# Designing an antibody against a Clostridiaceae monooxygenase

The target was an antibiotic biosynthesis monooxygenase from a Clostridiaceae bacterium.

Target sequence: MKTIIADFKVMPNKLEQFLSLAKELHSKTLTEEGNVSYIFCKKPDSTYDFAFFEVWHDDLAIEKHNRSEHFTRLIPQMVELCEGEPIVQMYEVYNFEAD

Starting antibody Fv, with heavy (H:) and light (L:) chains each numbered sequentially: VH: QVQLQQSRAELARPGASVKMSCKASGYNFIAYNTQWVKQRPGQALEWIGYIFPLKGETKNNQKFKDKATLTADKSSSTAYMQLSSLTSDDSAVYYCARNGGGMEYWGQGTTLTVSS VL: DIVLTQSPAILSVTPGDSVSLSCRASQSVGDDLHWYQQRSHESPRLLITYDGKLASGIPSRFSGNGSGTDFTLNINSVETEDFGMYFCQQDDVLPLTFGGGTKLEIK

Structure prediction before any mutation:
Amino acid sequence: MKTIIADFKVMPNKLEQFLSLAKELHSKTLTEEGNVSYIFCKKPDSTYDFAFFEVWHDDLAIEKHNRSEHFTRLIPQMVELCEGEPIVQMYEVYNFEAD
Amino acid sequence: QVQLQQSRAELARPGASVKMSCKASGYNFIAYNTQWVKQRPGQALEWIGYIFPLKGETKNNQKFKDKATLTADKSSSTAYMQLSSLTSDDSAVYYCARNGGGMEYWGQGTTLTVSS
Amino acid sequence: DIVLTQSPAILSVTPGDSVSLSCRASQSVGDDLHWYQQRSHESPRLLITYDGKLASGIPSRFSGNGSGTDFTLNINSVETEDFGMYFCQQDDVLPLTFGGGTKLEIK
Repeated sequence: MKTIIADFKVMPNKLEQFLSLAKELHSKTLTEEGNVSYIFCKKPDSTYDFAFFEVWHDDLAIEKHNRSEHFTRLIPQMVELCEGEPIVQMYEVYNFEAD
Repeated sequence: QVQLQQSRAELARPGASVKMSCKASGYNFIAYNTQWVKQRPGQALEWIGYIFPLKGETKNNQKFKDKATLTADKSSSTAYMQLSSLTSDDSAVYYCARNGGGMEYWGQGTTLTVSS
Repeated sequence: DIVLTQSPAILSVTPGDSVSLSCRASQSVGDDLHWYQQRSHESPRLLITYDGKLASGIPSRFSGNGSGTDFTLNINSVETEDFGMYFCQQDDVLPLTFGGGTKLEIK
């Protein structure tokens, strides 16, 4: 399994537009067979800092998501509403029992 | 306003390498997949691969794994494709395209001619 | 690799005719099939995207239908600007693949 953290810093005057797009991205991503978890979070000490905390079955699930209609339509619009480039980090789920 | 401007035509000898460019303007380059496609005269289109700068993702068609190397420069909004070990079979038009619900915007193409 | 078979290879018509172009996939691609037009000496142009959706700026005389393995591009009342090559392309699994094309030519 793979974990992604995607951070967005939203422009103050673009918050309503961003949240509308994020809501659609969230609900459509939850329909994907390869998605294990997709949680949209707000940083508690900021009005404009948000993140998706994502868990995917494997790399194929992520590749399919990155080519999906909803991702390719919505993500570019969301990025335009942000200050700077969103920060995306990937992790592999560590299995302590496999050692 | 969305534009993909490709580098000019290339003439190369067998065994050489070439590096083509695809400069994006009028949109946020990092937020889209940039695709590369080959077309030999009178033939169908062949997918080479794509690069997605936001997620640092690069995918190649296995057919082109040892032929084509895809890179991007975020600061110049430019995608690159290097073709190595050229043969006459590499003579074609090469397109870049922005993928955002299909390949909705295409560059003008770069013609590569490989001759001895 | 998913093979897309387009038929007919060549379609000769008079302006004003309505035509249908076929694309068959070697396995199901769901709704992830796109159609492109390529006129002589031009780059391809997206016509139809996911689930038969018409691309931005494309005339309504173009429509796409089908799902799974059998897809159709329809052109109602062909205009002189419509002559050229038409390709289907699947986006379900890597590698992305294109059909061999259908040439639409004037009779």

Every structure and binding effect described here is a computational prediction, not a measurement.

## The loops along the target's helices

The first variant combined Y to W at position H:32 with Y to A at position L:50, and its predicted recognition of the target was far poorer than the starting design's. In CDR-H1, H:Y32 had rested against P76 (unprefixed residues are the target's). In CDR-L2, L:Y50 had lain against E69 and hydrogen-bonded to the R67 backbone. The variant could not be placed reliably on the target, leaving it unclear whether the bigger ring or the missing one mattered more.

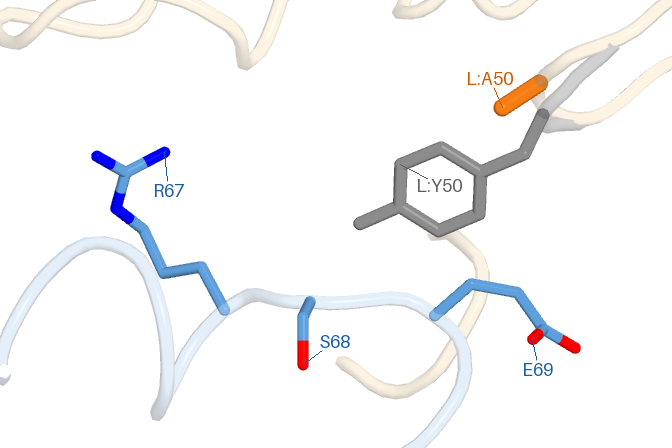
Y to A at L:50 near R67, S68 and E69, with the variant laid onto the earlier pose, the old side chain gray, the new one orange and target residues blue. Only one of the repeated predictions is pictured each time, with dashes for its possible hydrogen bonds; the text follows the consensus of the predictions, so the two can differ.

For A to I at position H:31, the model expected binding to fall sharply. The alanine's methyl group had nestled against P76 and V79, and with isoleucine no dependable pose emerged. As this was the only mutation, the likely lesson is that the spot has little room for a branched side chain.

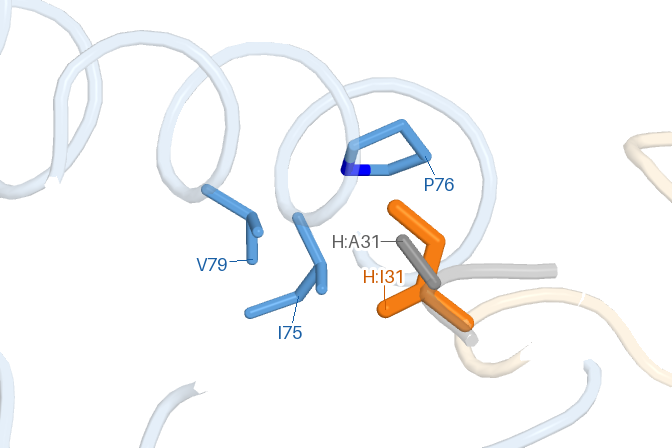
A to I at H:31, beside I75, P76 and V79.

Introducing Y to F at position H:50, F to Y at position H:52 and D to T at position L:92 was predicted to lower binding greatly. In CDR-H2, H:Y50 had grazed R67 while H:F52 sat against N66 and F71. In CDR-L3, L:D92 had held K64 through a salt bridge and a backbone hydrogen bond. Again the pose was too uncertain to assign blame.

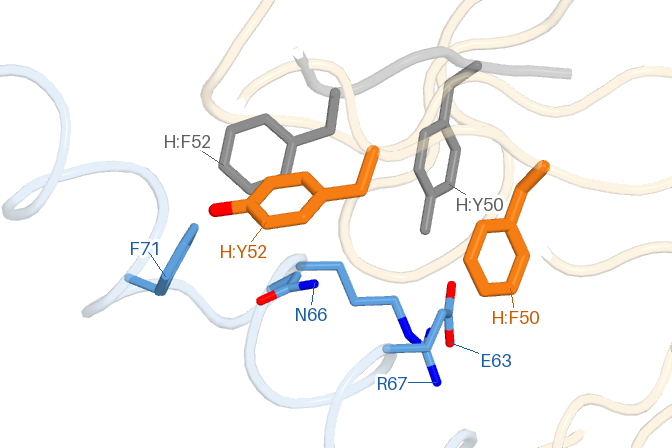
Y to F at H:50 and F to Y at H:52, near E63, N66, R67 and F71.

So here's the deal with L to F at position L:94: predicted binding stayed about the same. The leucine had leaned on R67, whereas the ring settled against D59, L60 and E63. Elsewhere, H:Y32 and H:N33 gained hydrogen bonds to the T72 backbone and N66 respectively, but H:A31 left P76 and V79. Gains and losses apparently balanced, and the starting design remained the current lead.

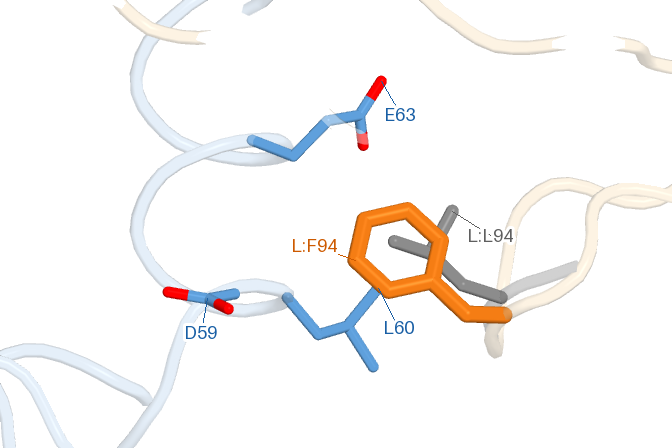
L to F at L:94 near D59, L60 and E63, with the old binder laid onto the new pose.

With Y to F at position H:32, G to S at position H:100 and Y to D at position L:50, predicted recognition was poorer. H:F32 still met P76, and H:S100 in CDR-H3 only brushed T72, as the glycine had. L:D50, however, kept none of the tyrosine's contacts. A short acid seems a poor substitute for a ring beside acidic E69, though that mutation was not tested alone.

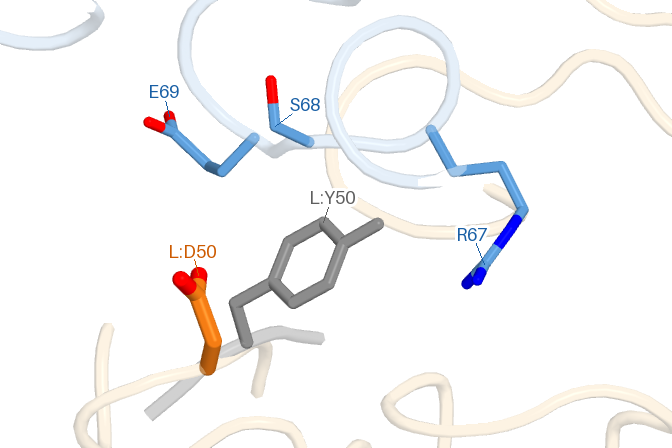
Y to D at L:50, near R67, S68 and E69.

## The heavy chain around F71 and P76

For K to M at position H:55, the model expected binding to rise. The lysine had hydrogen-bonded to N66 while lying against N66, F71 and V88. Methionine gave up the bond but kept the packing, which suggests that a flexible, uncharged chain suits this largely greasy patch better than a partly buried charge. This variant became the current lead.

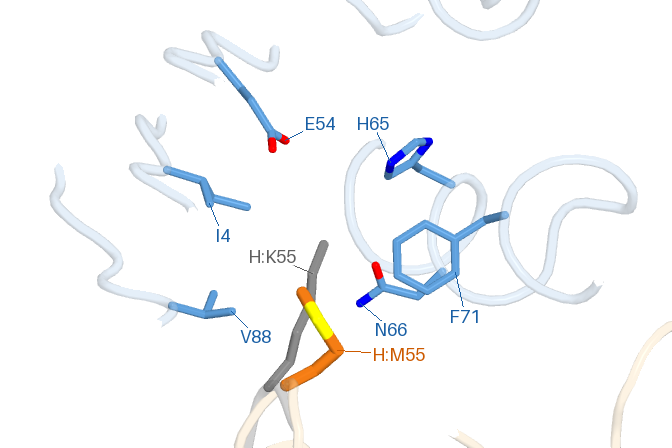
K to M at H:55, among I4, E54, H65, N66, F71 and V88.

Introducing N to E at position H:28, Y to L at position H:32 and Y to F at position L:50 was predicted to lower binding steeply. H:N28 had hydrogen-bonded to E80, and the glutamate, while touching P76 and V79, put a negative charge beside that acid. H:L32 contacted T72 and P76, and L:F50 stayed on E69 but lacked the hydroxyl to bond with the R67 backbone. H:M55 also slipped off N66 and F71. Charge repulsion plausibly contributed.

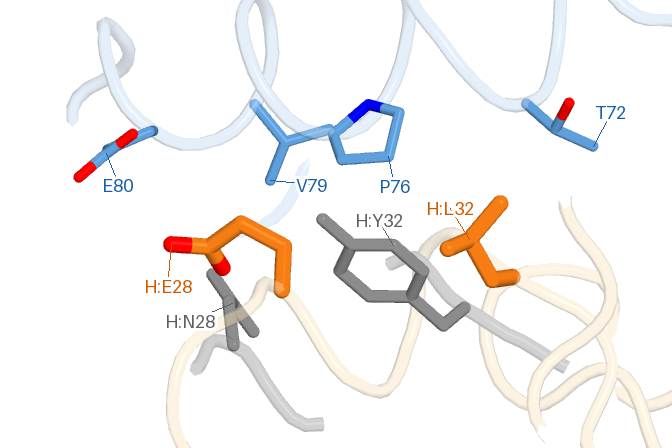
N to E at H:28 and Y to L at H:32, near T72, P76, V79 and E80.

Here's the deal with N to T at position H:28, P to L at position H:53 and G to V at position H:101: predicted binding improved, and all three were carried forward. H:T28 preserved the hydrogen bond to E80, and position H:53 had no stable contact before or after. Where glycine had merely skimmed T72, H:V101 pressed against T72 and R73. The H:G100 backbone also bonded to T72, and H:K59 formed a salt bridge with E63. Filling space beside the helix is an appealing explanation, but the credit belongs to the set.

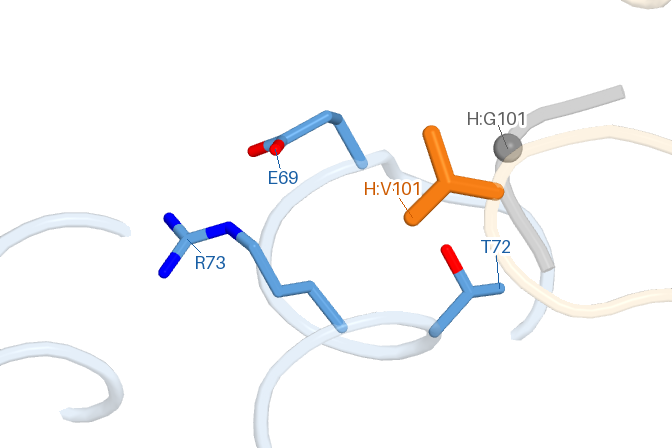
G to V at H:101, beside E69, T72 and R73.

In the variant with Y to F at position H:50, F to L at position H:52 and L to F at position H:54, predicted recognition was much poorer than the current lead's. The antibody sat differently: H:F50 moved from R67 to E63, and H:L52 traded N66 and F71 for I62 and E63. H:F54 added F71 and I75 to the leucine's partners, P86 and V88. Reshuffling ring sizes seems to have spoiled the loop's fit despite that extra packing.

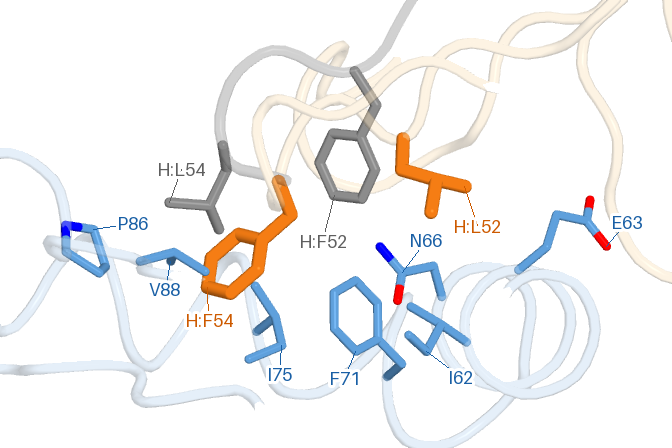
F to L at H:52 and L to F at H:54, near I62, E63, N66, F71, I75, P86 and V88.

For Y to V at position H:32 with E to H at position H:57, the model expected a large fall in binding. H:V32 still reached P76, but the histidine replaced a hydrogen bond to N66 with glancing contacts at I62, N66 and M90. H:M55 lost N66 and F71, and H:Y50 swung from R67 to E63. The glutamate may help hold CDR-H2 in place, although the valine could share the blame.

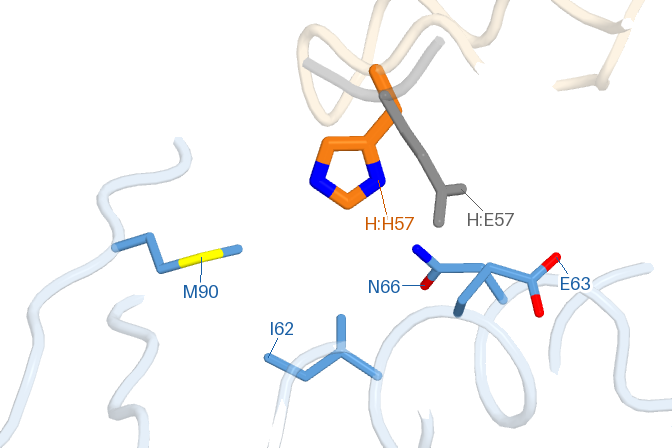
E to H at H:57, near I62, E63, N66 and M90.

Introducing I to Y at position H:30, M to W at position H:55 and D to V at position L:92 was predicted to lower binding. H:Y30 kept E85 and added V79, while H:W55 extended the methionine's contacts to M90. L:V92 let go of K64 and bonded to R67 through its backbone. Meanwhile H:Y50 lost R67 and H:F52 lost N66, so the larger rings may have displaced their neighbors.

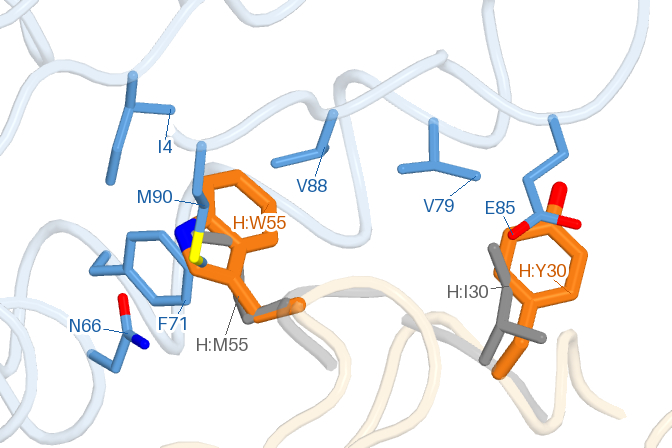
I to Y at H:30 and M to W at H:55, near I4, N66, F71, V79, E85, V88 and M90.

## The CDR3 loops facing K64, R67 and T72

Here's the deal with G to Q at position H:100 plus L to Y at position L:94: predicted binding was far worse. The glutamine kept the backbone bond to T72 and engaged it with its side chain too, while L:Y94 touched E63 as well as R67. But H:V101 lost R73, H:Y50 lost R67, and the salt bridge from L:D92 to K64 broke. Phenylalanine had been tolerated at L:94 in the starting design, which casts some suspicion on the glutamine without settling the matter.

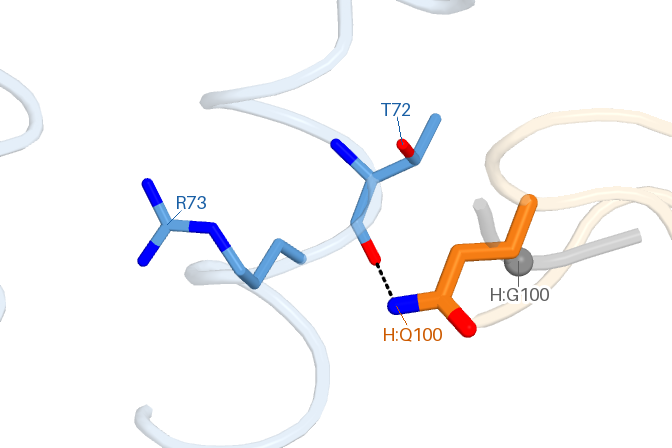
G to Q at H:100, beside T72 and R73.

With N to D at position H:99 and D to E at position L:92, predicted recognition was better, and both mutations entered the current lead. Position H:99 had no lasting target contact either way. L:E92 gave up the salt bridge and backbone bond to K64 and only grazed R67. The contacts do not explain this gain.

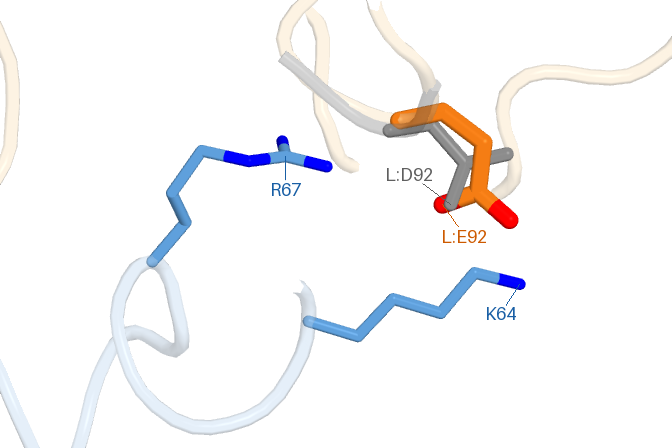
D to E at L:92, near K64 and R67.

For D to N at position L:91 with V to D at position L:93, the model expected binding to rise, and this pair was kept too. L:N91 retained the backbone bond to R67, and its side chain now bonded to that residue's backbone, as an amide donor can and a carboxylate cannot. L:D93 replaced the valine's faint touch on R67 with a salt bridge to K64. Together these probably outweighed the lost bridge between H:K59 and E63.

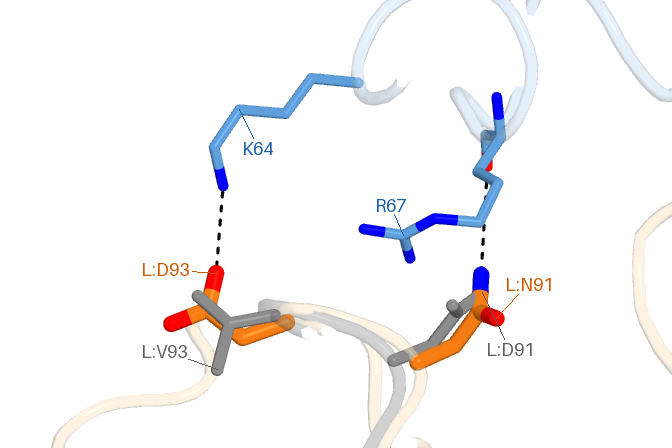
D to N at L:91 and V to D at L:93, near K64 and R67.

Introducing N to I at position L:91 was predicted to lower binding, so the asparagine stayed. Isoleucine kept the backbone bond to R67 but could not make the side-chain one. H:G100 also lost its bond to T72, and H:E57 came close to like-charged E63, although H:K59 regained its bridge. This single mutation supports the idea that the amide was useful.

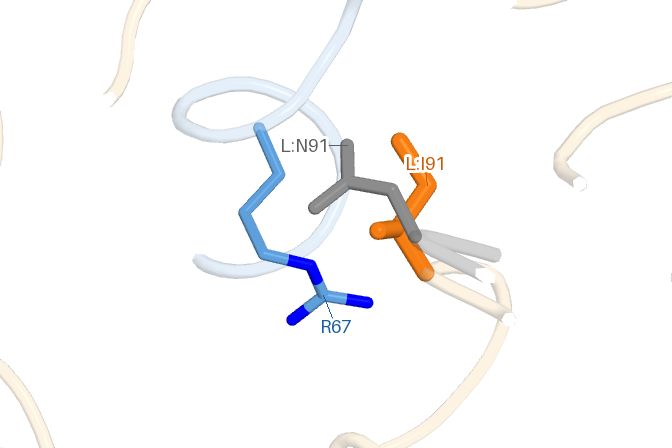
N to I at L:91, beside R67.

## What the target wants

The best design was the one that gained L:N91 and L:D93, on top of H:T28, H:L53, H:M55, H:D99, H:V101 and L:E92. Its modelled interface was confident, and it was predicted to bind far better than the start.

Its sequence: VH: QVQLQQSRAELARPGASVKMSCKASGYTFIAYNTQWVKQRPGQALEWIGYIFLLMGETKNNQKFKDKATLTADKSSSTAYMQLSSLTSDDSAVYYCARDGVGMEYWGQGTTLTVSS VL: DIVLTQSPAILSVTPGDSVSLSCRASQSVGDDLHWYQQRSHESPRLLITYDGKLASGIPSRFSGNGSGTDFTLNINSVETEDFGMYFCQQNEDLPLTFGGGTKLEIK

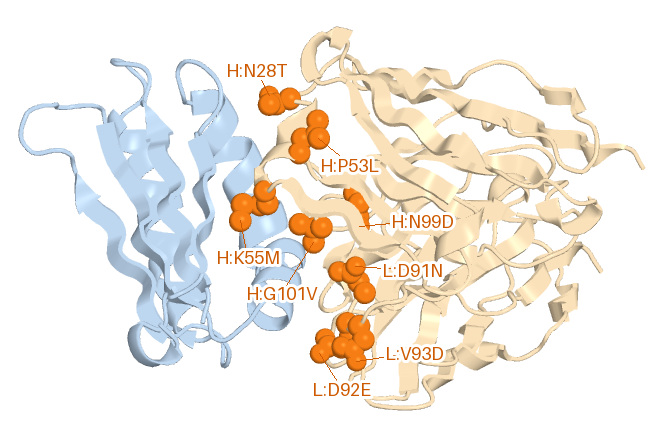
The whole final complex, with the target pale blue, the antibody pale orange and side chains that differ from the start as orange spheres.

The predictions favor nonpolar packing on the patch around F71, P86 and V88, supplied by H:F52, H:L54 and H:M55, with H:E57 bonding to N66 alongside. Along the helices they favor small H:A31 and aromatic H:Y32 at P76, H:G100 and compact H:V101 at T72, and L:Y50 at E69. Near K64 and R67 they favor polar partners: an amide at L:91 and an acid at L:93. H:I30 and H:K74 hold the edge at E85.

The firmest evidence, from single mutations, favors methionine over lysine at H:55 and warns against isoleucine at H:31 or L:91. Combined mutations more tentatively argue against an acid next to E80 or E69, bigger rings in CDR-H2, and replacing H:Y32, H:E57, H:G100 or L:Y50. Above all, the predictions discourage reaching for new contacts at the expense of those the neighboring residues already make.